# Editing a minibinder against the bS18 alanine N-acetyltransferase

The target is a bacterial [ribosomal protein bS18]-alanine N-acetyltransferase, and the sequence used may be one domain of it. Its site spans strands, loops and part of a helix, with aromatic and aliphatic side chains flanked by several glutamates.

Target sequence: MTEQHIPRVAELEKRCFSTPWSENALSEELSNNFARFIVALSNGEIVGYIGSHNVLGEVYITNVAVFPEYRKKGFGEALIKMLVETVKNENADFITLEVRKSNASAIKLYEKCGFCAVGERKSFYEKPCEDAILMTKNFN

Starting minibinder, 85 residues: GYFELERKILDLIDALNENIEAAERAGKEEAVRRLEEVLDYAMALYDWHYDAEGRFMDRIARYRERIKREYKRIARKYGLHIYNV

Co-folded model of the target and the binder:
Amino acid sequence: MTEQHIPRVAELEKRCFSTPWSENALSEELSNNFARFIVALSNGEIVGYIGSHNVLGEVYITNVAVFPEYRKKGFGEALIKMLVETVKNENADFITLEVRKSNASAIKLYEKCGFCAVGERKSFYEKPCEDAILMTKNFN
Amino acid sequence: GYFELERKILDLIDALNENIEAAERAGKEEAVRRLEEVLDYAMALYDWHYDAEGRFMDRIARYRERIKREYKRIARKYGLHIYNV
Repeated sequence: MTEQHIPRVAELEKRCFSTPWSENALSEELSNNFARFIVALSNGEIVGYIGSHNVLGEVYITNVAVFPEYRKKGFGEALIKMLVETVKNENADFITLEVRKSNASAIKLYEKCGFCAVGERKSFYEKPCEDAILMTKNFN
Repeated sequence: GYFELERKILDLIDALNENIEAAERAGKEEAVRRLEEVLDYAMALYDWHYDAEGRFMDRIARYRERIKREYKRIARKYGLHIYNV
């Protein structure tokens, strides 16, 4: 992801999240040494992205988003698999994330990609308040 | 809150700098190299905490604890003092 992608990713954030990242926050995240973003393109346009942090081999997925009109076409799965393969090749120890307990489709997708539920975090999400499922894929 | 977490990150940065200096004086070049890498993460975390303006504090705190674990592992491996951070 490059600076020219920021406005489109910010638009995606607003459409997908109750607490979206601003353009300024996304720009600052690009200069963050432990941050990585991968974008999905269709006909030269961003249709989704995945964000992550790699902290000394421990990888945390921060965001996964696909514009509603491009969902259920495999872009979300492709983004997850690309990130997983990338960090595996960089000798990461594991990759992990939080997901709303009620988000069964995302949970199933992560399970398909080799993640396992390993815990819960009570009242992790707001608007509405909801527990998170902690899902992890170990590489070692 | 926000300022308490900021202080904890700065304390970790201070401990890393102290141990880098001590490792340099002792000629422990590998320890210096590894500690400098960990310092880069701590400094990046400080920058994020500053820019986030109170957002993501739970994640920032967890990343701080991961960085602290690595700092302590290196300090123990190379016989350096472990500051309480």

Binder helix 2 initially lies against target F34, H53, V55 and L56. Helix 3 shares that patch and extends to target Y60, E58, E98 and R121, while the loop between the helices touches target W21. All structures and binding effects described here are computed, with none measured. Each mutant is made from the current lead, the best design up to that point.

## W to Y at position 48, D to A at position 51

With Y48 and A51 in binder helix 2, predicted affinity is higher than for the starting design. The smaller ring still rests on target F34 and H53, and alanine removes a negative charge close to target E28. Relief of that repulsion may explain the gain, although neither edit is tested alone. Binder R59 loses its salt bridge to target E98. Both edits are carried forward.

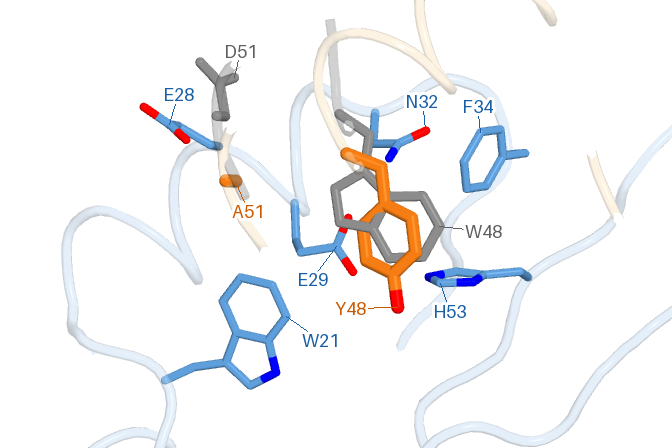
W to Y at position 48 and D to A at position 51, with old side chains gray, new ones orange and target residues, including E28, F34 and H53, blue. In every panel, a dashed line is a polar contact in that particular model; the description keeps to bonds found in a majority of the models.

## R to A at position 55, R to Y at position 62

The mutant carrying A55 and Y62 ranks worse than the current lead. In the binder's loop, R55 only grazes target T19, and alanine makes no lasting contact. On helix 3, position 62 trades a salt bridge with target E98 for packing against target Y60. The lost charge pair is a plausible cause.

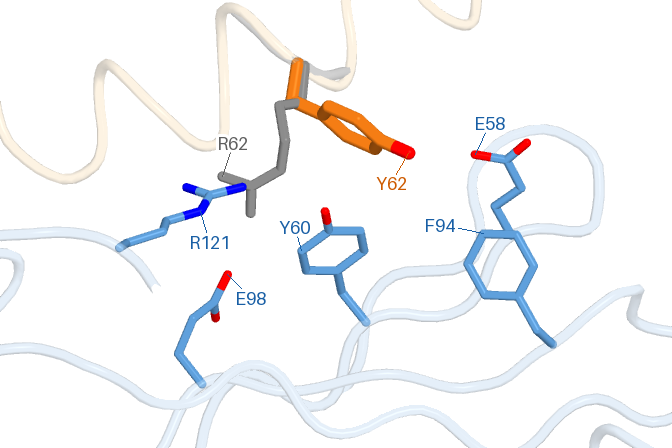
R to Y at position 62, with target Y60, E98 and R121.

## A to R at position 44, R to E at position 66

Introducing R44 and E66 is predicted to weaken binding greatly. In the lead, binder A44 sits against target F34, while binder R66 pairs with target E58 and hydrogen-bonds to the backbone of target L56. The mutant cannot be placed reliably, so crowding at 44 and charge repulsion at 66 remain inferences.

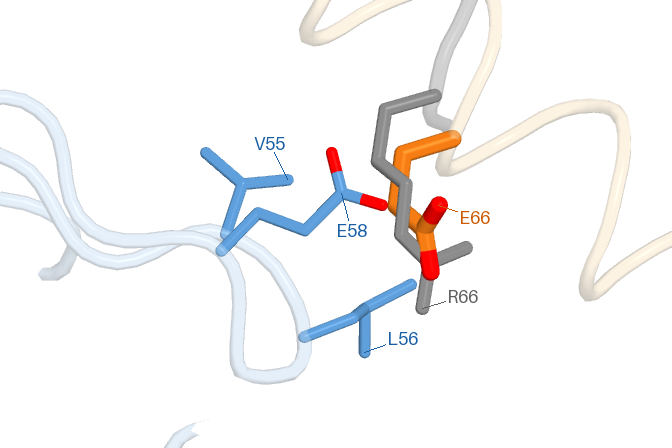
R to E at position 66, with target V55, L56 and E58.

## Y to N at position 63, R to N at position 66

Asparagine at both helix 3 positions ranks far worse. The lead's Y63 nestles among target F34, H53, V55 and Y60, with a hydrogen bond to the histidine. Short polar side chains probably neither fill that space nor match the reach of binder R66, though there is no dependable model of the complex.

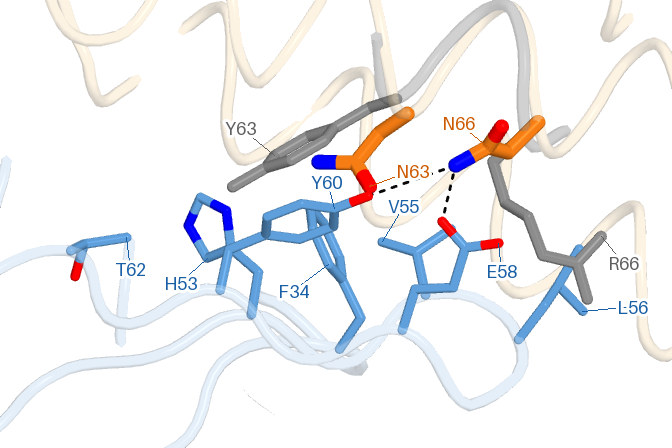
Y to N at position 63 and R to N at position 66, with target F34, H53, V55 and E58.

## R to T at position 59, R to Y at position 62

Predicted affinity is much lower with T59 and Y62 on helix 3. Binder Y62 again exchanges the bridge to target E98 for contact with target Y60, and position 59 loses its light touch on target H53 and T62. New helix 2 packing on target E28 and E29 does not compensate. The drop exceeds that of the earlier Y62 mutant, suggesting that binder R59 matters more than its sparse contacts imply.

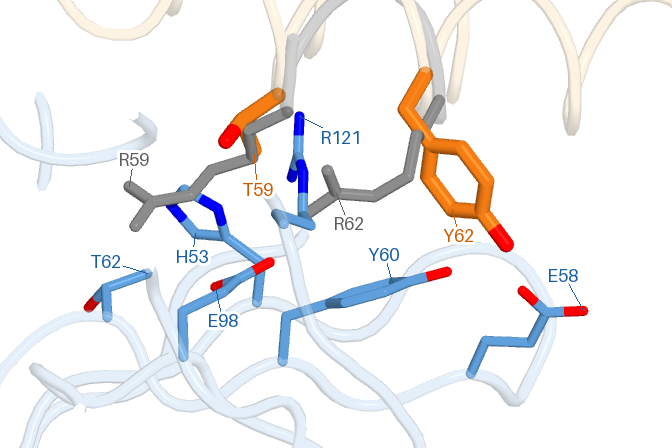
R to T at position 59 and R to Y at position 62, with target H53, Y60, T62 and E98.

## Y to E at positions 48 and 63

Replacing both tyrosines with glutamate ranks far worse, and no credible bound arrangement emerges. Both binder rings lie against target F34 and H53 in the lead. Glutamate probably sacrifices that aromatic packing while placing charge where it is costly to bury.

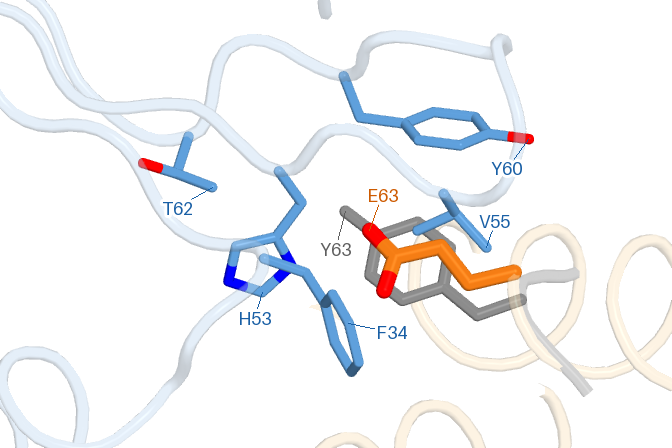
Y to E at position 63, with target F34, H53, V55 and Y60.

## D to G at position 58

Glycine at 58 leaves predicted affinity about the same, and the edit is not kept. Helix 3 loses a salt bridge to target R121, while binder A51 settles against target E28. That bridge appears dispensable.

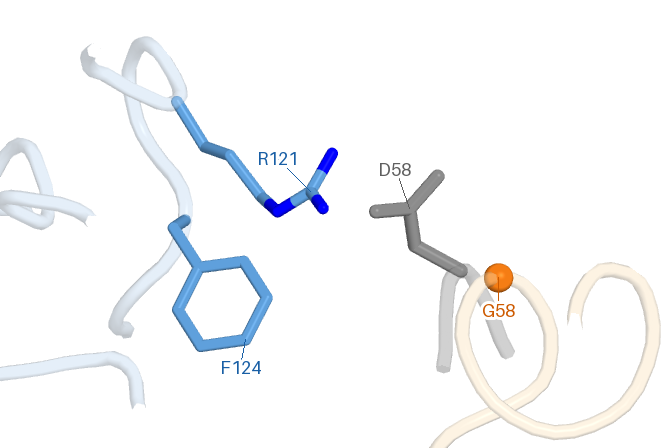
D to G at position 58, with target R121 and F124.

## Y to L at position 63, R to M at position 66

The combination of L63 and M66 is predicted to weaken binding sharply. These side chains cannot reproduce the lead's hydrogen bond to target H53 or its salt bridge to target E58. The mutant's placement is uncertain, but hydrophobic character alone seems insufficient at this pair of positions.

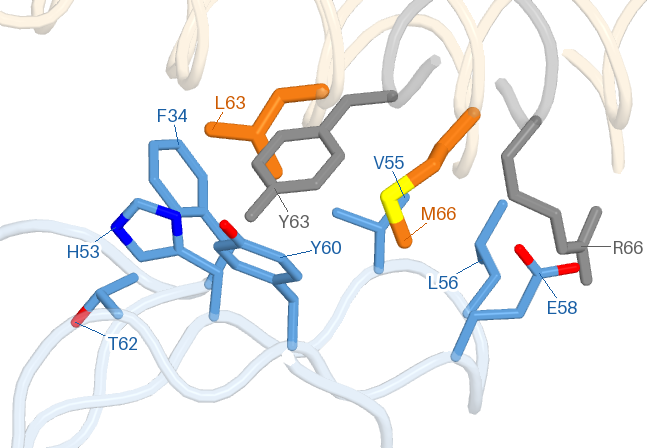
Y to L at position 63 and R to M at position 66, with target F34, H53, V55 and E58.

## R to K at position 55

With lysine at 55, the ranking is essentially unchanged. A glancing contact with target T19 gives way to one with target P20, and binder A51 packs against target E28. This loop side chain seems to contribute little here, and the current lead keeps arginine.

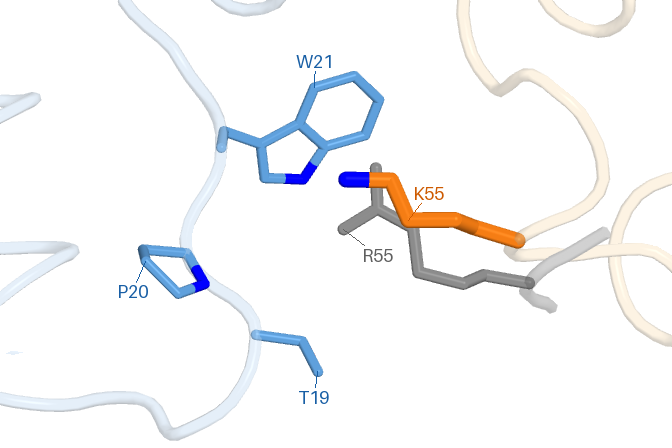
R to K at position 55, with target T19, P20 and W21.

## Y to K at position 63

Lysine at 63, as the sole edit, gives a far lower predicted affinity. This isolates the importance of binder Y63. No trustworthy complex is obtained, but a flexible, charged chain is presumably a poor substitute for a ring among target F34, H53, V55 and Y60.

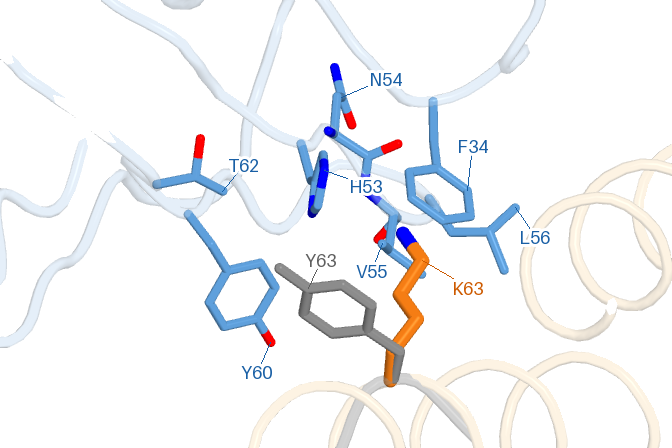
Y to K at position 63, laid onto the current lead's pose, with target F34, H53, V55 and Y60.

## Y to S at position 48, Y to I at position 63

The S48 and I63 mutant ranks far worse. It removes both tyrosine rings from target F34 and H53, and its binding geometry is unresolved. Serine is probably too small to cover the patch, and branched isoleucine offers neither a flat face nor a hydroxyl.

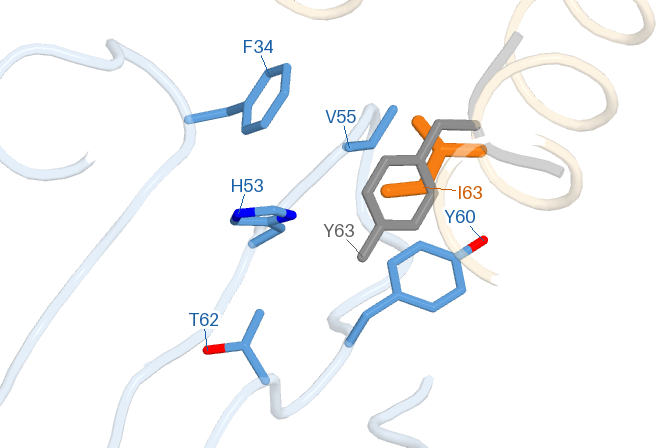
Y to I at position 63, with target F34, H53, V55 and Y60.

## R to W at position 59, R to M at position 66

Together, W59 and M66 lower predicted affinity greatly. Tryptophan gains packing on target Y60 and E98, and methionine lies against target V55, E58 and Y60, but the salt bridge and backbone hydrogen bond of binder R66 disappear. Binder Y63 also loses target F34, and binder I67 loses target V55. The added contacts, including some from helix 2, apparently cannot offset these losses.

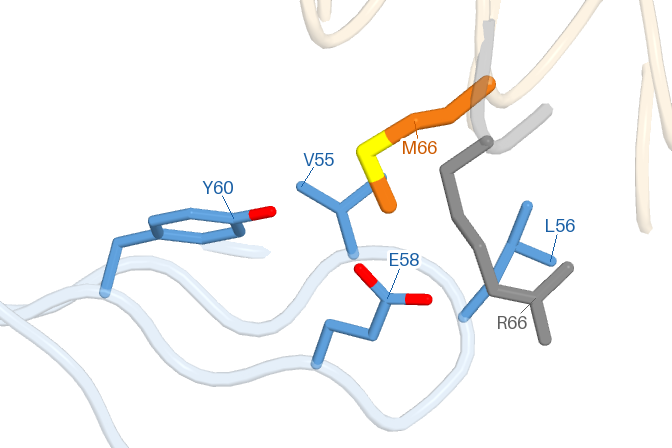
R to M at position 66, with target V55, L56, E58 and Y60.

## D to A at position 58, Y to F at position 63

With A58 and F63, the design ranks far worse. Phenylalanine still touches target H53 and V55 but loses the hydrogen bond and the packing on target F34 and Y60. The salt bridges to target R121 and E98 also go. Since glycine is tolerated at 58, the missing hydroxyl at 63 is the likelier cause.

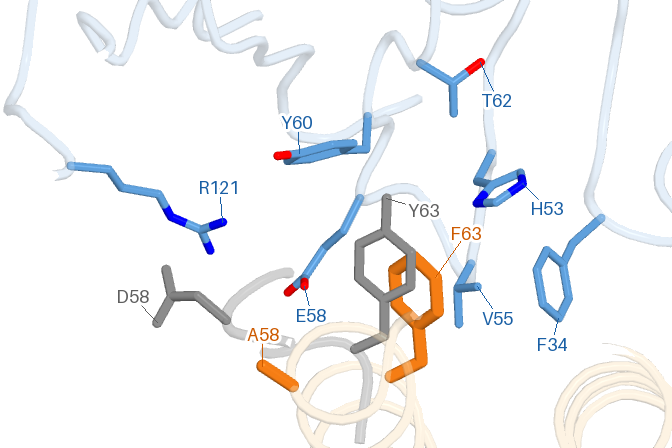
D to A at position 58 and Y to F at position 63, with target F34, H53, Y60 and R121.

## Y to L at position 48, R to A at position 66

Placing L48 and A66 in the binder is predicted to weaken binding by a wide margin. Leucine keeps contact with target F34 but not H53, and alanine hardly reaches target V55 and E58. Either loss could matter, and a restored bridge from binder R59 to target E98 does not rescue the mutant.

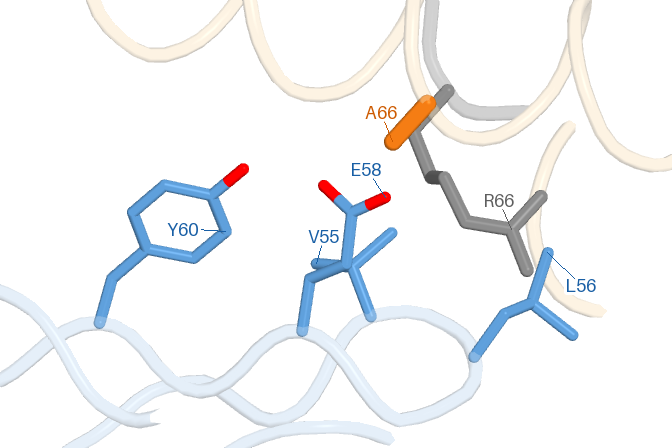
R to A at position 66, with target V55, L56 and E58.

## R to Y at position 62, Y to M at position 63

Predicted affinity is far lower for Y62 with M63. Methionine reaches the same target residues as the tyrosine it replaces, but without the hydrogen bond to target H53. The bridge to target E98 shifts from binder position 62 to R59, and binder Y48 loses target F34. Keeping the same neighbours at 63 may not be enough, although the two edits cannot be separated.

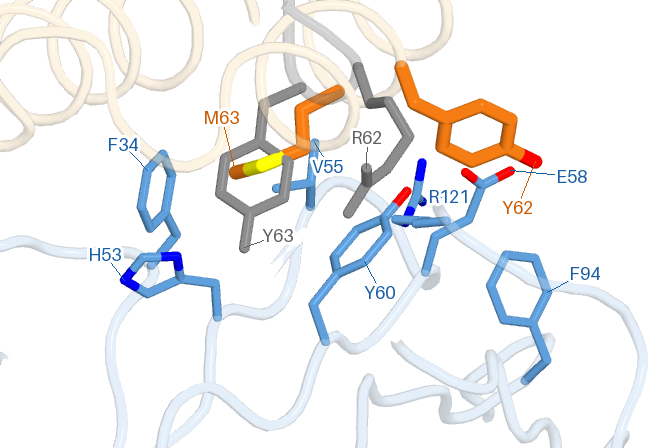
R to Y at position 62 and Y to M at position 63, with target F34, H53, V55 and Y60.

## R to H at position 66

Histidine at 66 ranks worse. It preserves packing on target V55, L56 and E58, and hydrogen-bonds to that glutamate and to the backbone of target V55. The salt bridge and the bond to the target L56 backbone are gone, suggesting that a shorter, mostly neutral side chain only partly replaces arginine.

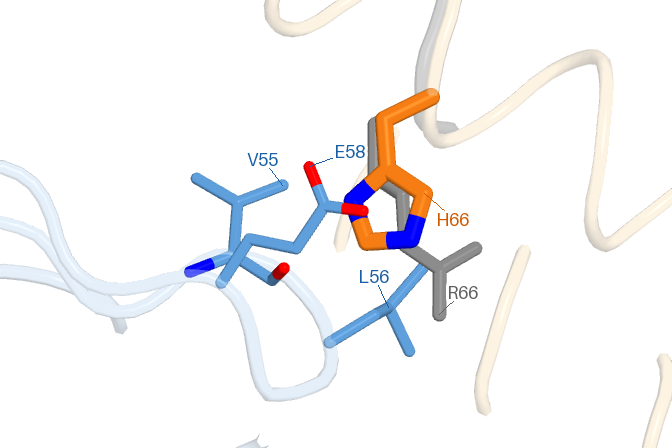
R to H at position 66, with target V55, L56 and E58.

## R to K at position 66, I to V at position 67

The K66 and V67 pair is predicted to weaken binding. Lysine retains the salt bridge to target E58 but not the backbone hydrogen bond, while the shorter valine only brushes target V55 and L56. Matching charge and hydrophobicity seems insufficient when the fit loosens, and either edit could be responsible.

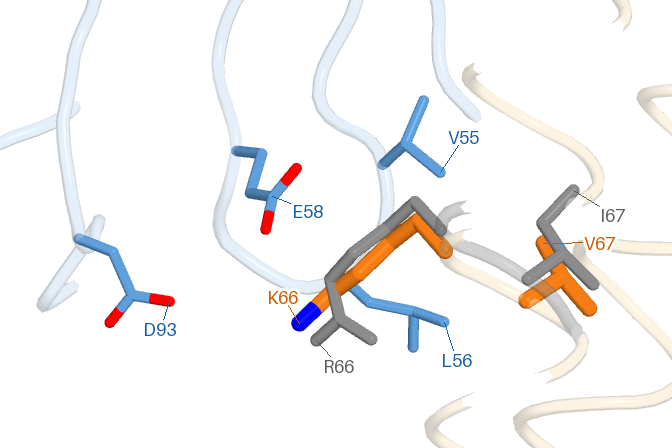
R to K at position 66 and I to V at position 67, with target V55, L56 and E58.

## A to Y at position 51

Tyrosine at 51 is predicted to strengthen binding, and this mutant becomes the current lead. Where alanine scarcely meets target E28, the ring lies against target W21, E28, E29 and N32 and hydrogen-bonds to the last two. The backbone of binder A44 also gains a hydrogen bond to target N32. Tyrosine likely suits this acidic edge because it adds surface and a polar group without negative charge.

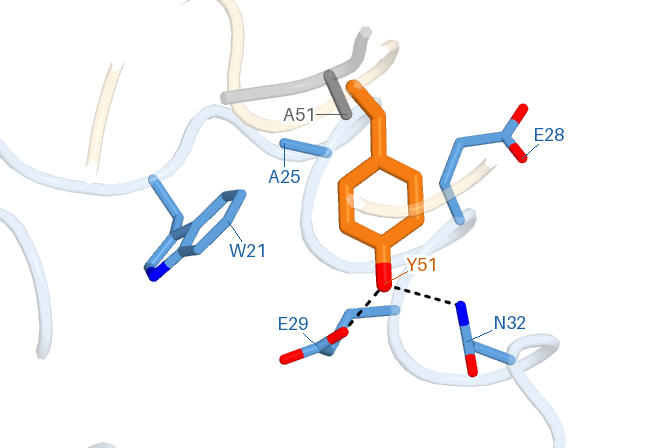
A to Y at position 51, with target W21, E28, E29 and N32.

## N to R at position 17, D to G at position 58

The mutant with R17 and G58 ranks better, and both edits are kept. Position 17, on helix 1, has no persistent target contact before or after. The same holds for 58, whose aspartate no longer bridges to target R121 in the current lead. The contacts do not explain the gain, and the neutral result for G58 on an earlier lead does not establish which edit helps here.

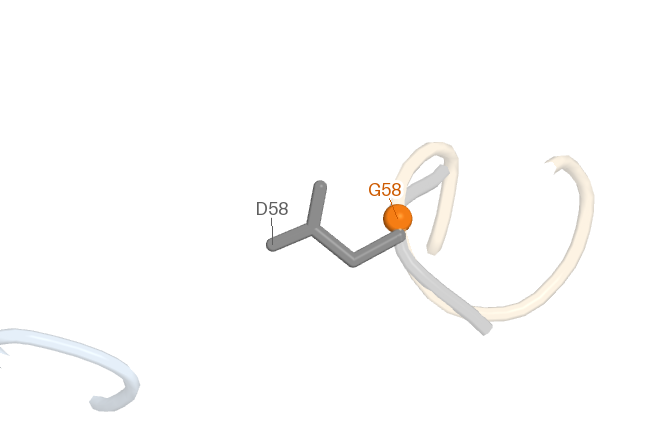
D to G at position 58, with no target residue near enough to be drawn.

## The resulting design and what the target wants

The best design overall has this sequence: GYFELERKILDLIDALRENIEAAERAGKEEAVRRLEEVLDYAMALYDYHYYAEGRFMGRIARYRERIKREYKRIARKYGLHIYNV

It carries R17, Y48, Y51 and G58, ranks far better than the start, and has a confidently predicted interface.

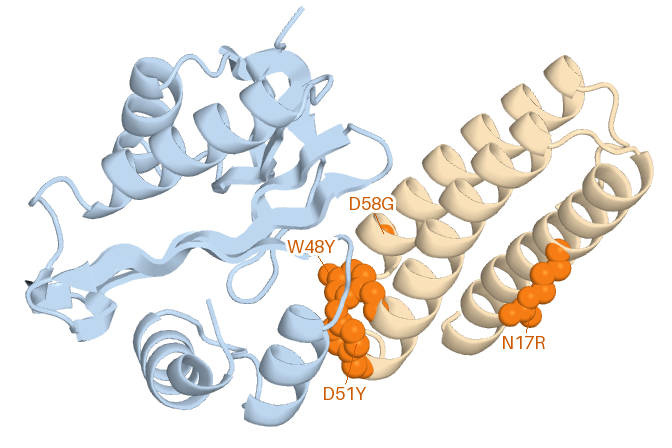
The whole final complex, with the target pale blue, the binder pale orange and the side chains that differ from the start as orange spheres.

The predictions favor an aromatic centre over target F34, H53, V55 and Y60. Binder position 63 calls for tyrosine, apparently for both its ring and its hydrogen bond, since every mutant replacing it ranks far worse. Position 48 covers target F34 and H53 with either tyrosine or tryptophan, though its nonaromatic replacements are tested only alongside other edits. Binder Y41, A44, L45 and I67 complete the packing around target F34, V55 and L56.

Around that centre, the predictions favor arginine at binder position 66, which combines packing, a salt bridge to target E58 and a backbone hydrogen bond. They also favor tyrosine at 51, facing target W21, E28, E29 and N32. Keeping binder R59 and R62 is supported less directly, by paired edits, while 55 accepts lysine and 58 accepts glycine.

The changes to avoid, by these predictions, are replacing binder Y63 or R66 even with similar residues, giving up helix 3 arginines for extra hydrophobic contact and, more tentatively, placing an acidic side chain beside target E28 or E58.